# Side-chain replacements in a minibinder against a PadR family regulator

The target is a PadR family transcriptional regulator from Thermosipho.

Target sequence: MPRRLGRRGRGFVLGDFLTASLLLLLKEKPSHGYELVQRLFESKFYNFRHDPGVIYNILRKLEINGFITYDLEEGDGPFRKVYKITKEGEKYLMLIKSEIESLSEQLENFLDEFYKMEES

Starting binder sequence: ELHFKTPMEGVHFLYLRYMLIKPNDEIEKKLSELTSLREKAQKDKKYMKEFNEKFNEIWKLIKKKYKEEQ

Computed backbone of the complex, before any changes:
């Protein structure tokens, strides 16, 4: 098990931030997968790039675990899933939000140490 | 035949359709390989023929699995 900063050898990882980001966007409005990817990369809070498979694998896991659901949308071709967050997904997002708040505090404390060193 | 502005749009098209069927190891491997080909084709057009051939192969597989699951 890789060691992680934060809680008892476990900590917040980039995949948790991607998961939270996708849930947050779907809480704002439902989206199909490609639209969701566009919204993610256009957001002010997410600037990482992923292989598409990473994003879609997380969406599938969220669906299987009941954190998102979908309606089928008829289009010019085969149907496509239009994802939306569920009540359980919102609870999960709030858990991750709490972890993000803790990490933000830790990062601020770290930067304060840098600012102390620059005061000479 | 399907036409996309970029190879990346094609990759997303296939993933969107793949989400309609049960997980399949063969298709996931081929999608990963296609994504790698997209990166090569972006830098060197000689890979575009191989990209299109693999795209069509994957799309045919996804359509077949979708019909079988109906």
């Amino acid at each position: 098990m890789p060691r992680r900063l934060g809680r008892r050898g476990r900590g917040f990882v980039l995949g948790d931030f991607l998961t939270a980001s996708l849930l947050l966007l779907l809480k704002e409005k439902p989206s199909h997968g490609y639209e969701l990817v566009q919204r993610l990369f256009e957001s002010k809070f997410y600037n990482f790039r992923h292989d598409p498979g990473v994003i879609y694998n997380i969406l599938r896991k969220l669906e299987i675990n009941g954190f998102i659901t979908y309606d089928l949308e008829e289009g010019d071709g085969p149907f496509r899933k239009v994802y939306k967050i569920t009540k359980e997904g919102e609870k999960y997002l709030m858990l991750i939000k709490s972890e993000i708040e803790s990490l933000s505090e830790q990062l601020e404390n770290f930067l304060d140490e840098f600012y102390k060193m620059e005061e000479s | 035949e399907l036409h996309f502005k970029t190879p990346m749009e094609g990759v997303h098209f296939l993933y969107l359709r793949y989400m309609l069927i049960k997980p399949n190891d063969e298709i996931e491997k081929k999608l990963s390989e296609l994504t790698s080909l997209r990166e090569k084709a972006q830098k060197d057009k000689k890979y575009m023929k191989e990209f299109n051939e693999k795209f069509n192969e994957i799309w045919k597989l996804i359509k077949k699995k979708y019909k079988e699951e109906q």

Every structure described here, and every gain, loss or absence of effect, is a computational estimate rather than a measurement.

## The binder's second and third helices

Round 1 replaces T with S at position 35, in the binder's second helix. The starting design has no reliable placement on the target, so T35 has no assignable contacts. The replacement is predicted to leave binding about the same. The variant is no easier to place, and the starting design remains the incumbent.

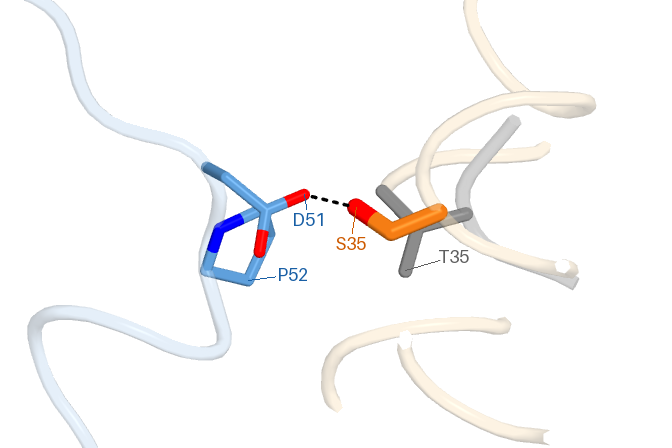
T to S at position 35 beside target D51 and P52, with the old side chain in gray, the new one in orange and target residues in blue. These views use one predicted model apiece and draw its polar contacts as dashes; the text goes by what most predictions agree on, which may be fewer bonds.

Round 2 combines R to A at position 38, in the second helix, with F to W at position 51, in the third; neither old residue has defined contacts. The calculation strongly favors the pair, and this variant becomes the incumbent. The binder now adopts a well-defined position, yet neither A38 nor W51 touches the target consistently. The benefit may be indirect, perhaps through the packing of the binder's own helices, and cannot be assigned to either replacement alone.

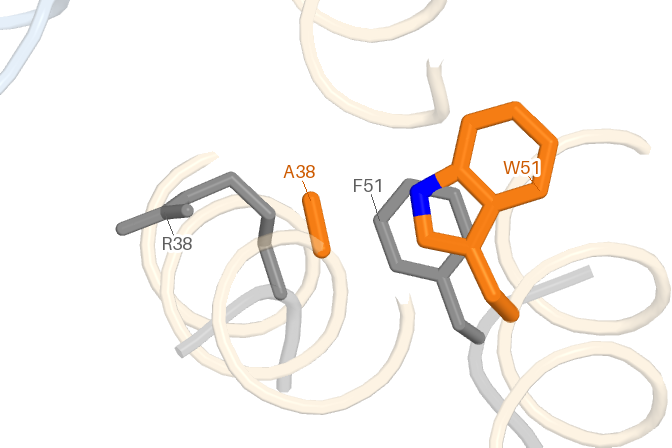
R to A at position 38 and F to W at position 51, with no target residue near enough to be drawn.

## The first helix against target R60 and the P78 loop

Round 3 makes two replacements, Y to F at position 15 and I to F at position 21. Binder Y15, in the first helix, rests against target P52, G53 and Y56, while I21, in the following loop, hydrogen-bonds through its backbone to target R60. Together they are predicted to weaken binding greatly. Both new residues keep those contacts, but binder F13 loses its contact with target P78, R17 its hydrogen bond to P78, and Y18 its packing against R60. The interface seems to shift, though which replacement is responsible is unresolved.

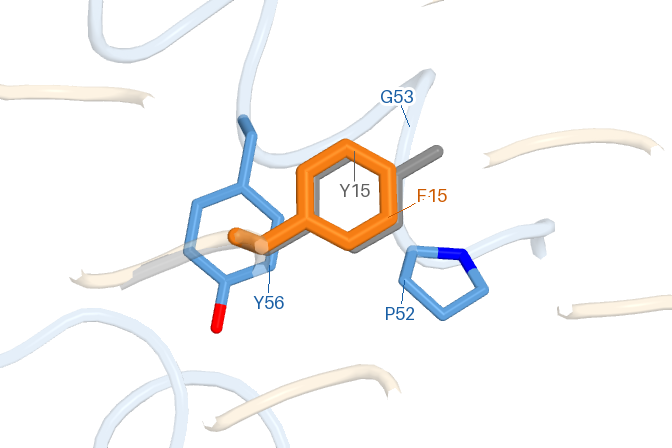
Y to F at position 15, with target P52, G53 and Y56.

Binder R17 lies against target P78 and donates a hydrogen bond to its backbone. Round 4 tests R to A at position 17, which is strongly disfavored by the calculation. A17 makes no lasting contact, and binder F13 and Y18 no longer pack against target P78 and R60. New contacts from binder V11 to target P52 and from L16 to Y56 do not compensate. A methyl group is probably too short to hold the target loop.

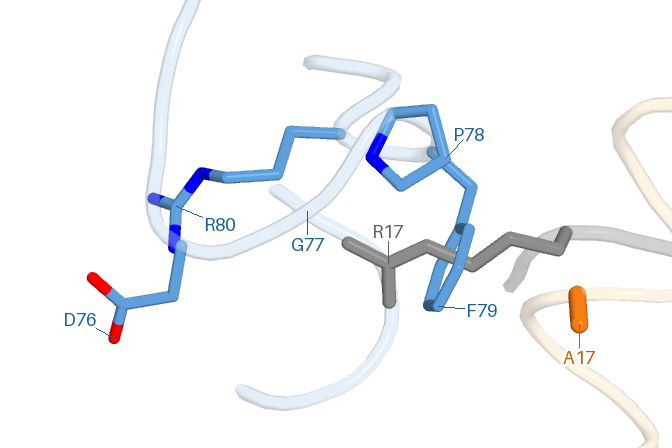
R to A at position 17, alongside target D76 through R80.

In round 5 the replacement is Y to H at position 18, where the binder's tyrosine leans on target R60 and also bonds to it through the backbone. Predicted binding weakens. H18 preserves the backbone bond but not the packing, while binder F13 leaves target P78 and R17 loses its bond there. The larger tyrosine ring plausibly offers a better surface for an arginine to lie against.

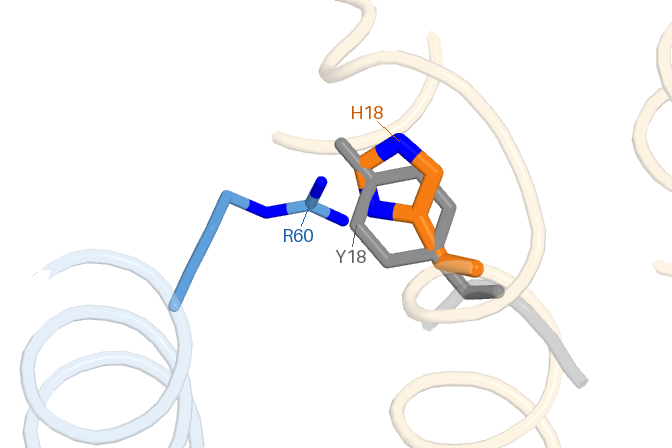
Y to H at position 18, next to target R60.

Round 6 returns to the binder arginine that holds target P78, with R to Y at position 17. The calculation disfavors it, though less than alanine. Y17 touches target G77 and P78 and hydrogen-bonds to the backbone of D76 and G77, but binder H12 stops packing against target Y56, and F13 against P78. A long hydrogen-bond donor thus seems useful here, with tyrosine engaging the loop in a geometry less suited to the rest of the helix.

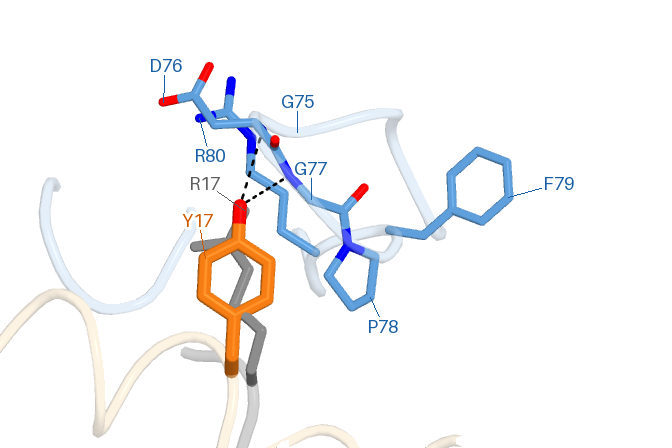
R to Y at position 17, with the target segment from G75 to R80.

Round 7 introduces Y to D at position 18, exchanging the ring beside target R60 for a short acid. Binding is predicted to be much weaker, and the binder can no longer be placed reliably. Although an acid near an arginine might seem attractive, this result and the histidine variant together suggest that the position needs a broad packing surface. Aspartate is also a poor helix former.

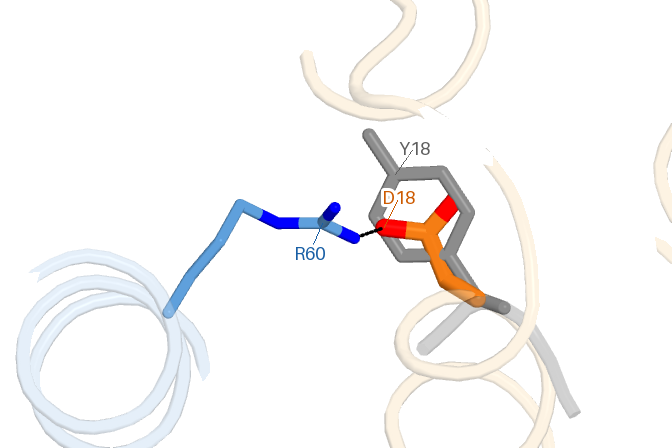
Y to D at position 18, shown with target R60.

## The first helix from target Y34 to the K81 strand

Round 8 pairs V to L at position 11 with M to Q at position 19. Binder V11 only grazes target P52, whereas M19 sits against target Y56, L59 and R60 and makes a backbone hydrogen bond to K81. The pair is disfavored by the calculation. L11 remains marginal, and Q19 gains a hydrogen bond to target R60 but gives up L59; binder F13 and T35 also lose their contacts with target P78 and P52. A polar amide may suit this largely nonpolar site poorly, although its effect is not isolated.

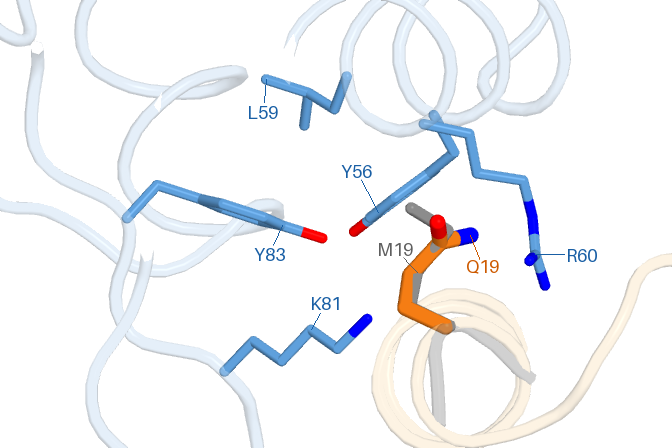
M to Q at position 19, among target Y56, L59, R60, K81 and Y83.

Round 9 joins L to M at position 20 with P to Y at position 23. Binder L20 contacts target F79 and K81, and P23, in the loop, contacts target R60. A large loss of binding is predicted. Both positions keep their partners and M20 adds target R80, but binder H12 loses its packing against target Y34, V37 and Y56. Despite new contacts from binder M8, V11 and L16, one or both replacements may seat the helix less well.

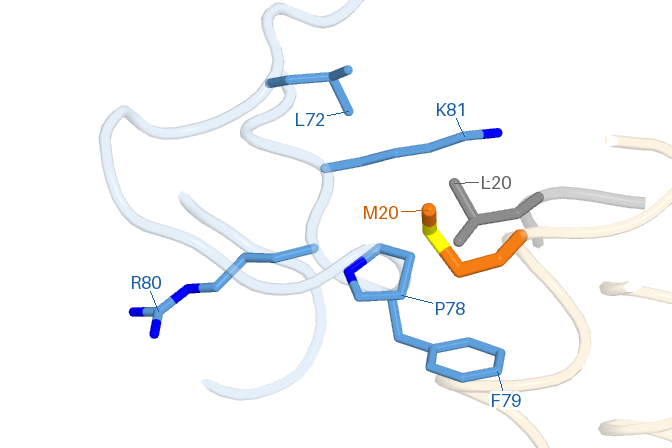
L to M at position 20, with target L72 and P78 through K81.

Round 10 alters the same contact with target F79 and K81 through a single replacement, L to E at position 20. The calculation strongly disfavors it. E20 still touches both residues, and binder R17 and Y66 gain contacts with the target loop, but no salt bridge to K81 appears. Binder H12 again loses its packing against target Y34, V37 and Y56, suggesting that leucine helps keep the whole helix aligned.

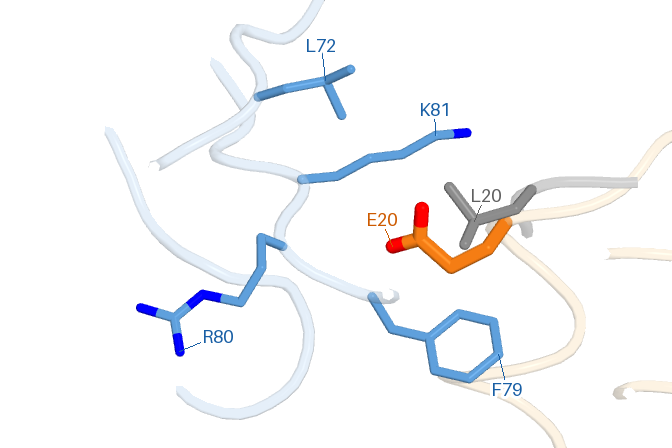
L to E at position 20, facing target L72, F79, R80 and K81.

Round 11 makes H to W at position 12 and Y to W at position 15. Binder H12 nestles among target Y34, V37, P52 and Y56 and hydrogen-bonds to Y56, while Y15 covers target P52, G53 and Y56. The replacements are predicted to weaken binding sharply, and no dependable arrangement of the complex emerges. Two tryptophans a helical turn apart may overcrowd this surface, though either alone could be responsible.

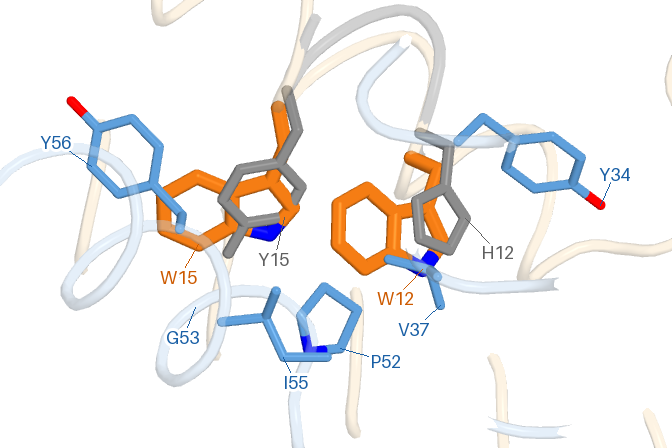
H to W at position 12 and Y to W at position 15, with target Y34, V37, P52, G53, I55 and Y56.

Round 12 tests L to E at position 16, where the binder's leucine touches target G33 and Y34. The replacement is predicted to strengthen binding greatly and joins A38 and W51 in the new incumbent. E16 forms hydrogen bonds to target H32 and to the backbone of G33 and Y34, makes a salt bridge with R80, and lies against H32, Y56 and R80. Backbone amides at the start of a helix, with an arginine nearby, form a natural site for a carboxylate, which probably explains the gain. Binder R17 now also touches target R80, despite their like charges.

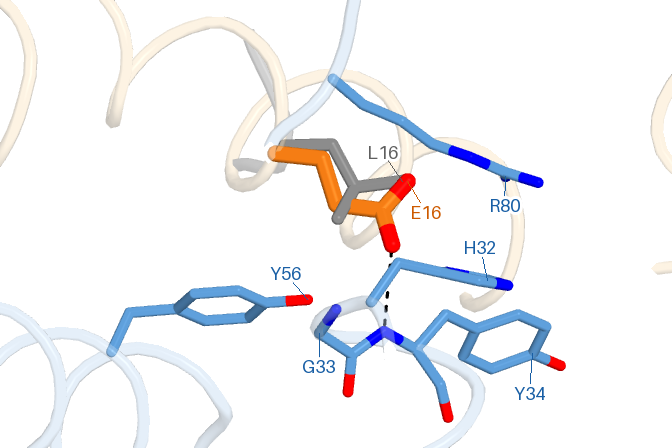
L to E at position 16, with target H32, G33, Y34, Y56 and R80.

## Around the target helix bearing Y56 and L59

Round 13 applies M to W at position 19 to the new incumbent, whose methionine still meets target Y56, L59 and R60. The variant is strongly disfavored by the calculation. W19 retains target Y56, R60 and the backbone bond to K81, but not L59. Binder R17 and Y18 lose their hydrogen bonds to target P78 and R60, and E16 its packing against R80. The rigid ring probably cannot reach where methionine does and displaces its neighbors.

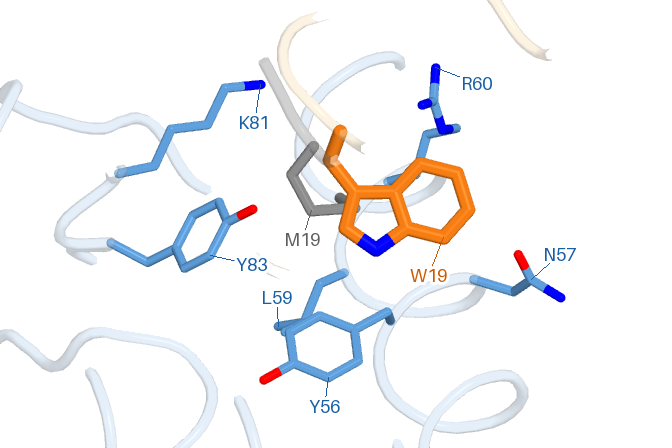
M to W at position 19, surrounded by target Y56, N57, L59, R60, K81 and Y83.

Round 14 couples Y to I at position 15 with M to S at position 19. Between them, the old binder residues cover target P52, G53, Y56, L59 and R60. Predicted binding falls steeply, and the binder's placement becomes uncertain. Loss of packing along the target helix is a likely cause, but the two contributions cannot be separated.

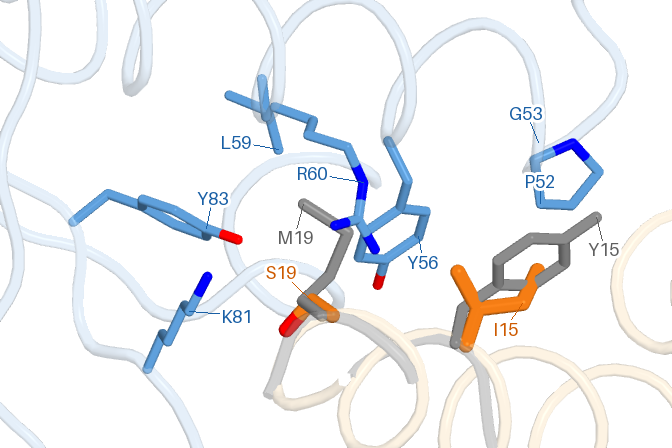
M to S at position 19 and Y to I at position 15, with target residues including P52, G53, Y56, L59 and R60.

Round 15 examines H to Y at position 12, the binder residue that meets target Y34, V37, P52 and Y56. This is predicted to weaken binding. Y12 keeps all those neighbors but lacks the histidine's hydrogen bond to Y56. The site appears to prefer a compact ring able to make that bond, a reading compatible with the earlier tryptophan variant.

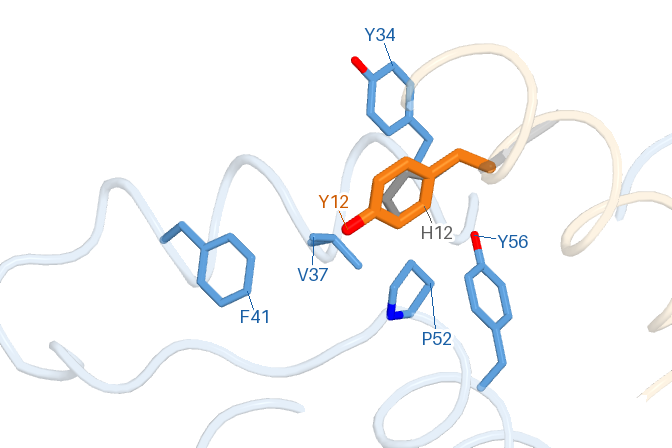
H to Y at position 12, near target Y34, V37, F41, P52 and Y56.

Round 16 makes E to F at position 28, a residue of the binder's second helix that just brushes target N57. The calculation is essentially neutral, so the incumbent keeps E28. F28 rests on target G53 and N57, and binder E39 is no longer close to the like-charged target D51. The contacts do not explain why these apparent gains bring no benefit.

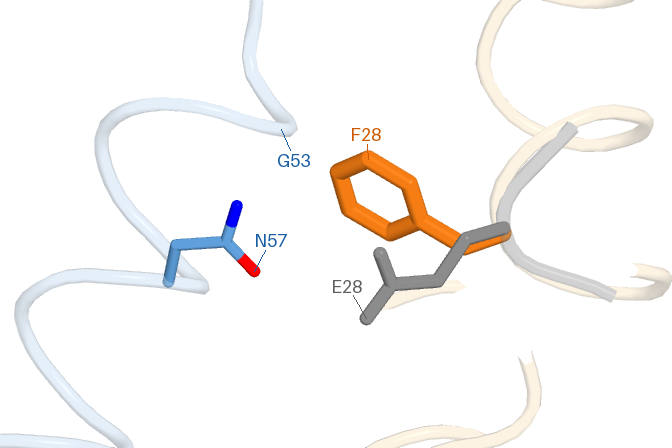
E to F at position 28, beside target G53 and N57.

Round 17 tests M to F at position 19, again altering the side chain that meets target Y56, L59 and R60. Binding is predicted to weaken greatly. F19 touches target Y56, N57 and R60 but misses L59, and binder Y18 loses its backbone bond to R60. Glutamine, tryptophan and phenylalanine all forfeit L59, which suggests that the site needs methionine's combination of length, flexibility and nonpolar character.

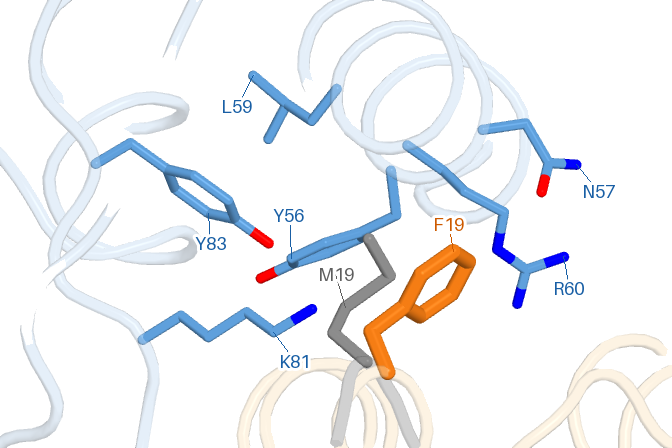
M to F at position 19, with target Y56, N57, L59, R60, K81 and Y83.

## The interface as a whole

The best design of the series is the incumbent from round 12, carrying L to E at position 16, R to A at position 38 and F to W at position 51. The calculation strongly favors it over the start, and its interface is modelled with confidence.

Final binder sequence: ELHFKTPMEGVHFLYERYMLIKPNDEIEKKLSELTSLAEKAQKDKKYMKEWNEKFNEIWKLIKKKYKEEQ

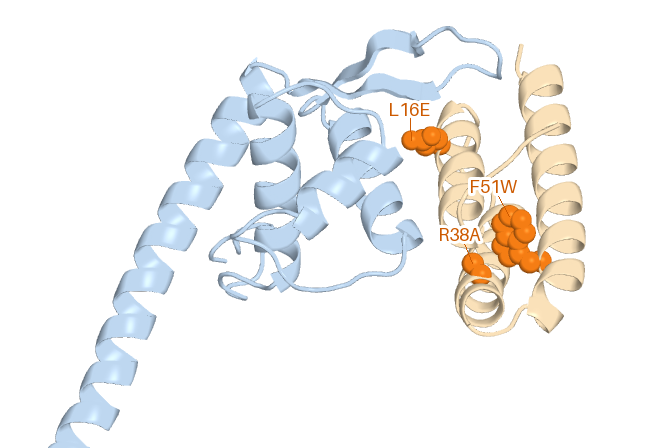
The final complex, with the target in pale blue, the binder in pale orange and the side chains that differ from the start as orange spheres.

The predictions favor an interface carried by the binder's first helix. Position 16 is best served by glutamate, which engages target H32, R80 and the backbone of G33 and Y34. Histidine is preferred at position 12, bonding to target Y56, and methionine at position 19, reaching target L59. Arginine at position 17 holds the target's P78 loop, tyrosine is preferred at position 18 beside target R60, and leucine at position 20 lies against target K81. Binder Y15, I21 and P23 also contact the target, but were changed only in pairs, so their individual requirements are less certain. Away from the contact surface, binder A38 and W51 are favored together.

The calculations disfavor aromatic rings at position 19, a larger ring at position 12, truncation at position 17 and acids at positions 18 and 20, while the replacements tried at positions 28 and 35 make little difference. On the first helix, they favor an added charge where the target offers both hydrogen-bond donors and a countercharge, and they do not reward extra contacts that come at the expense of existing ones.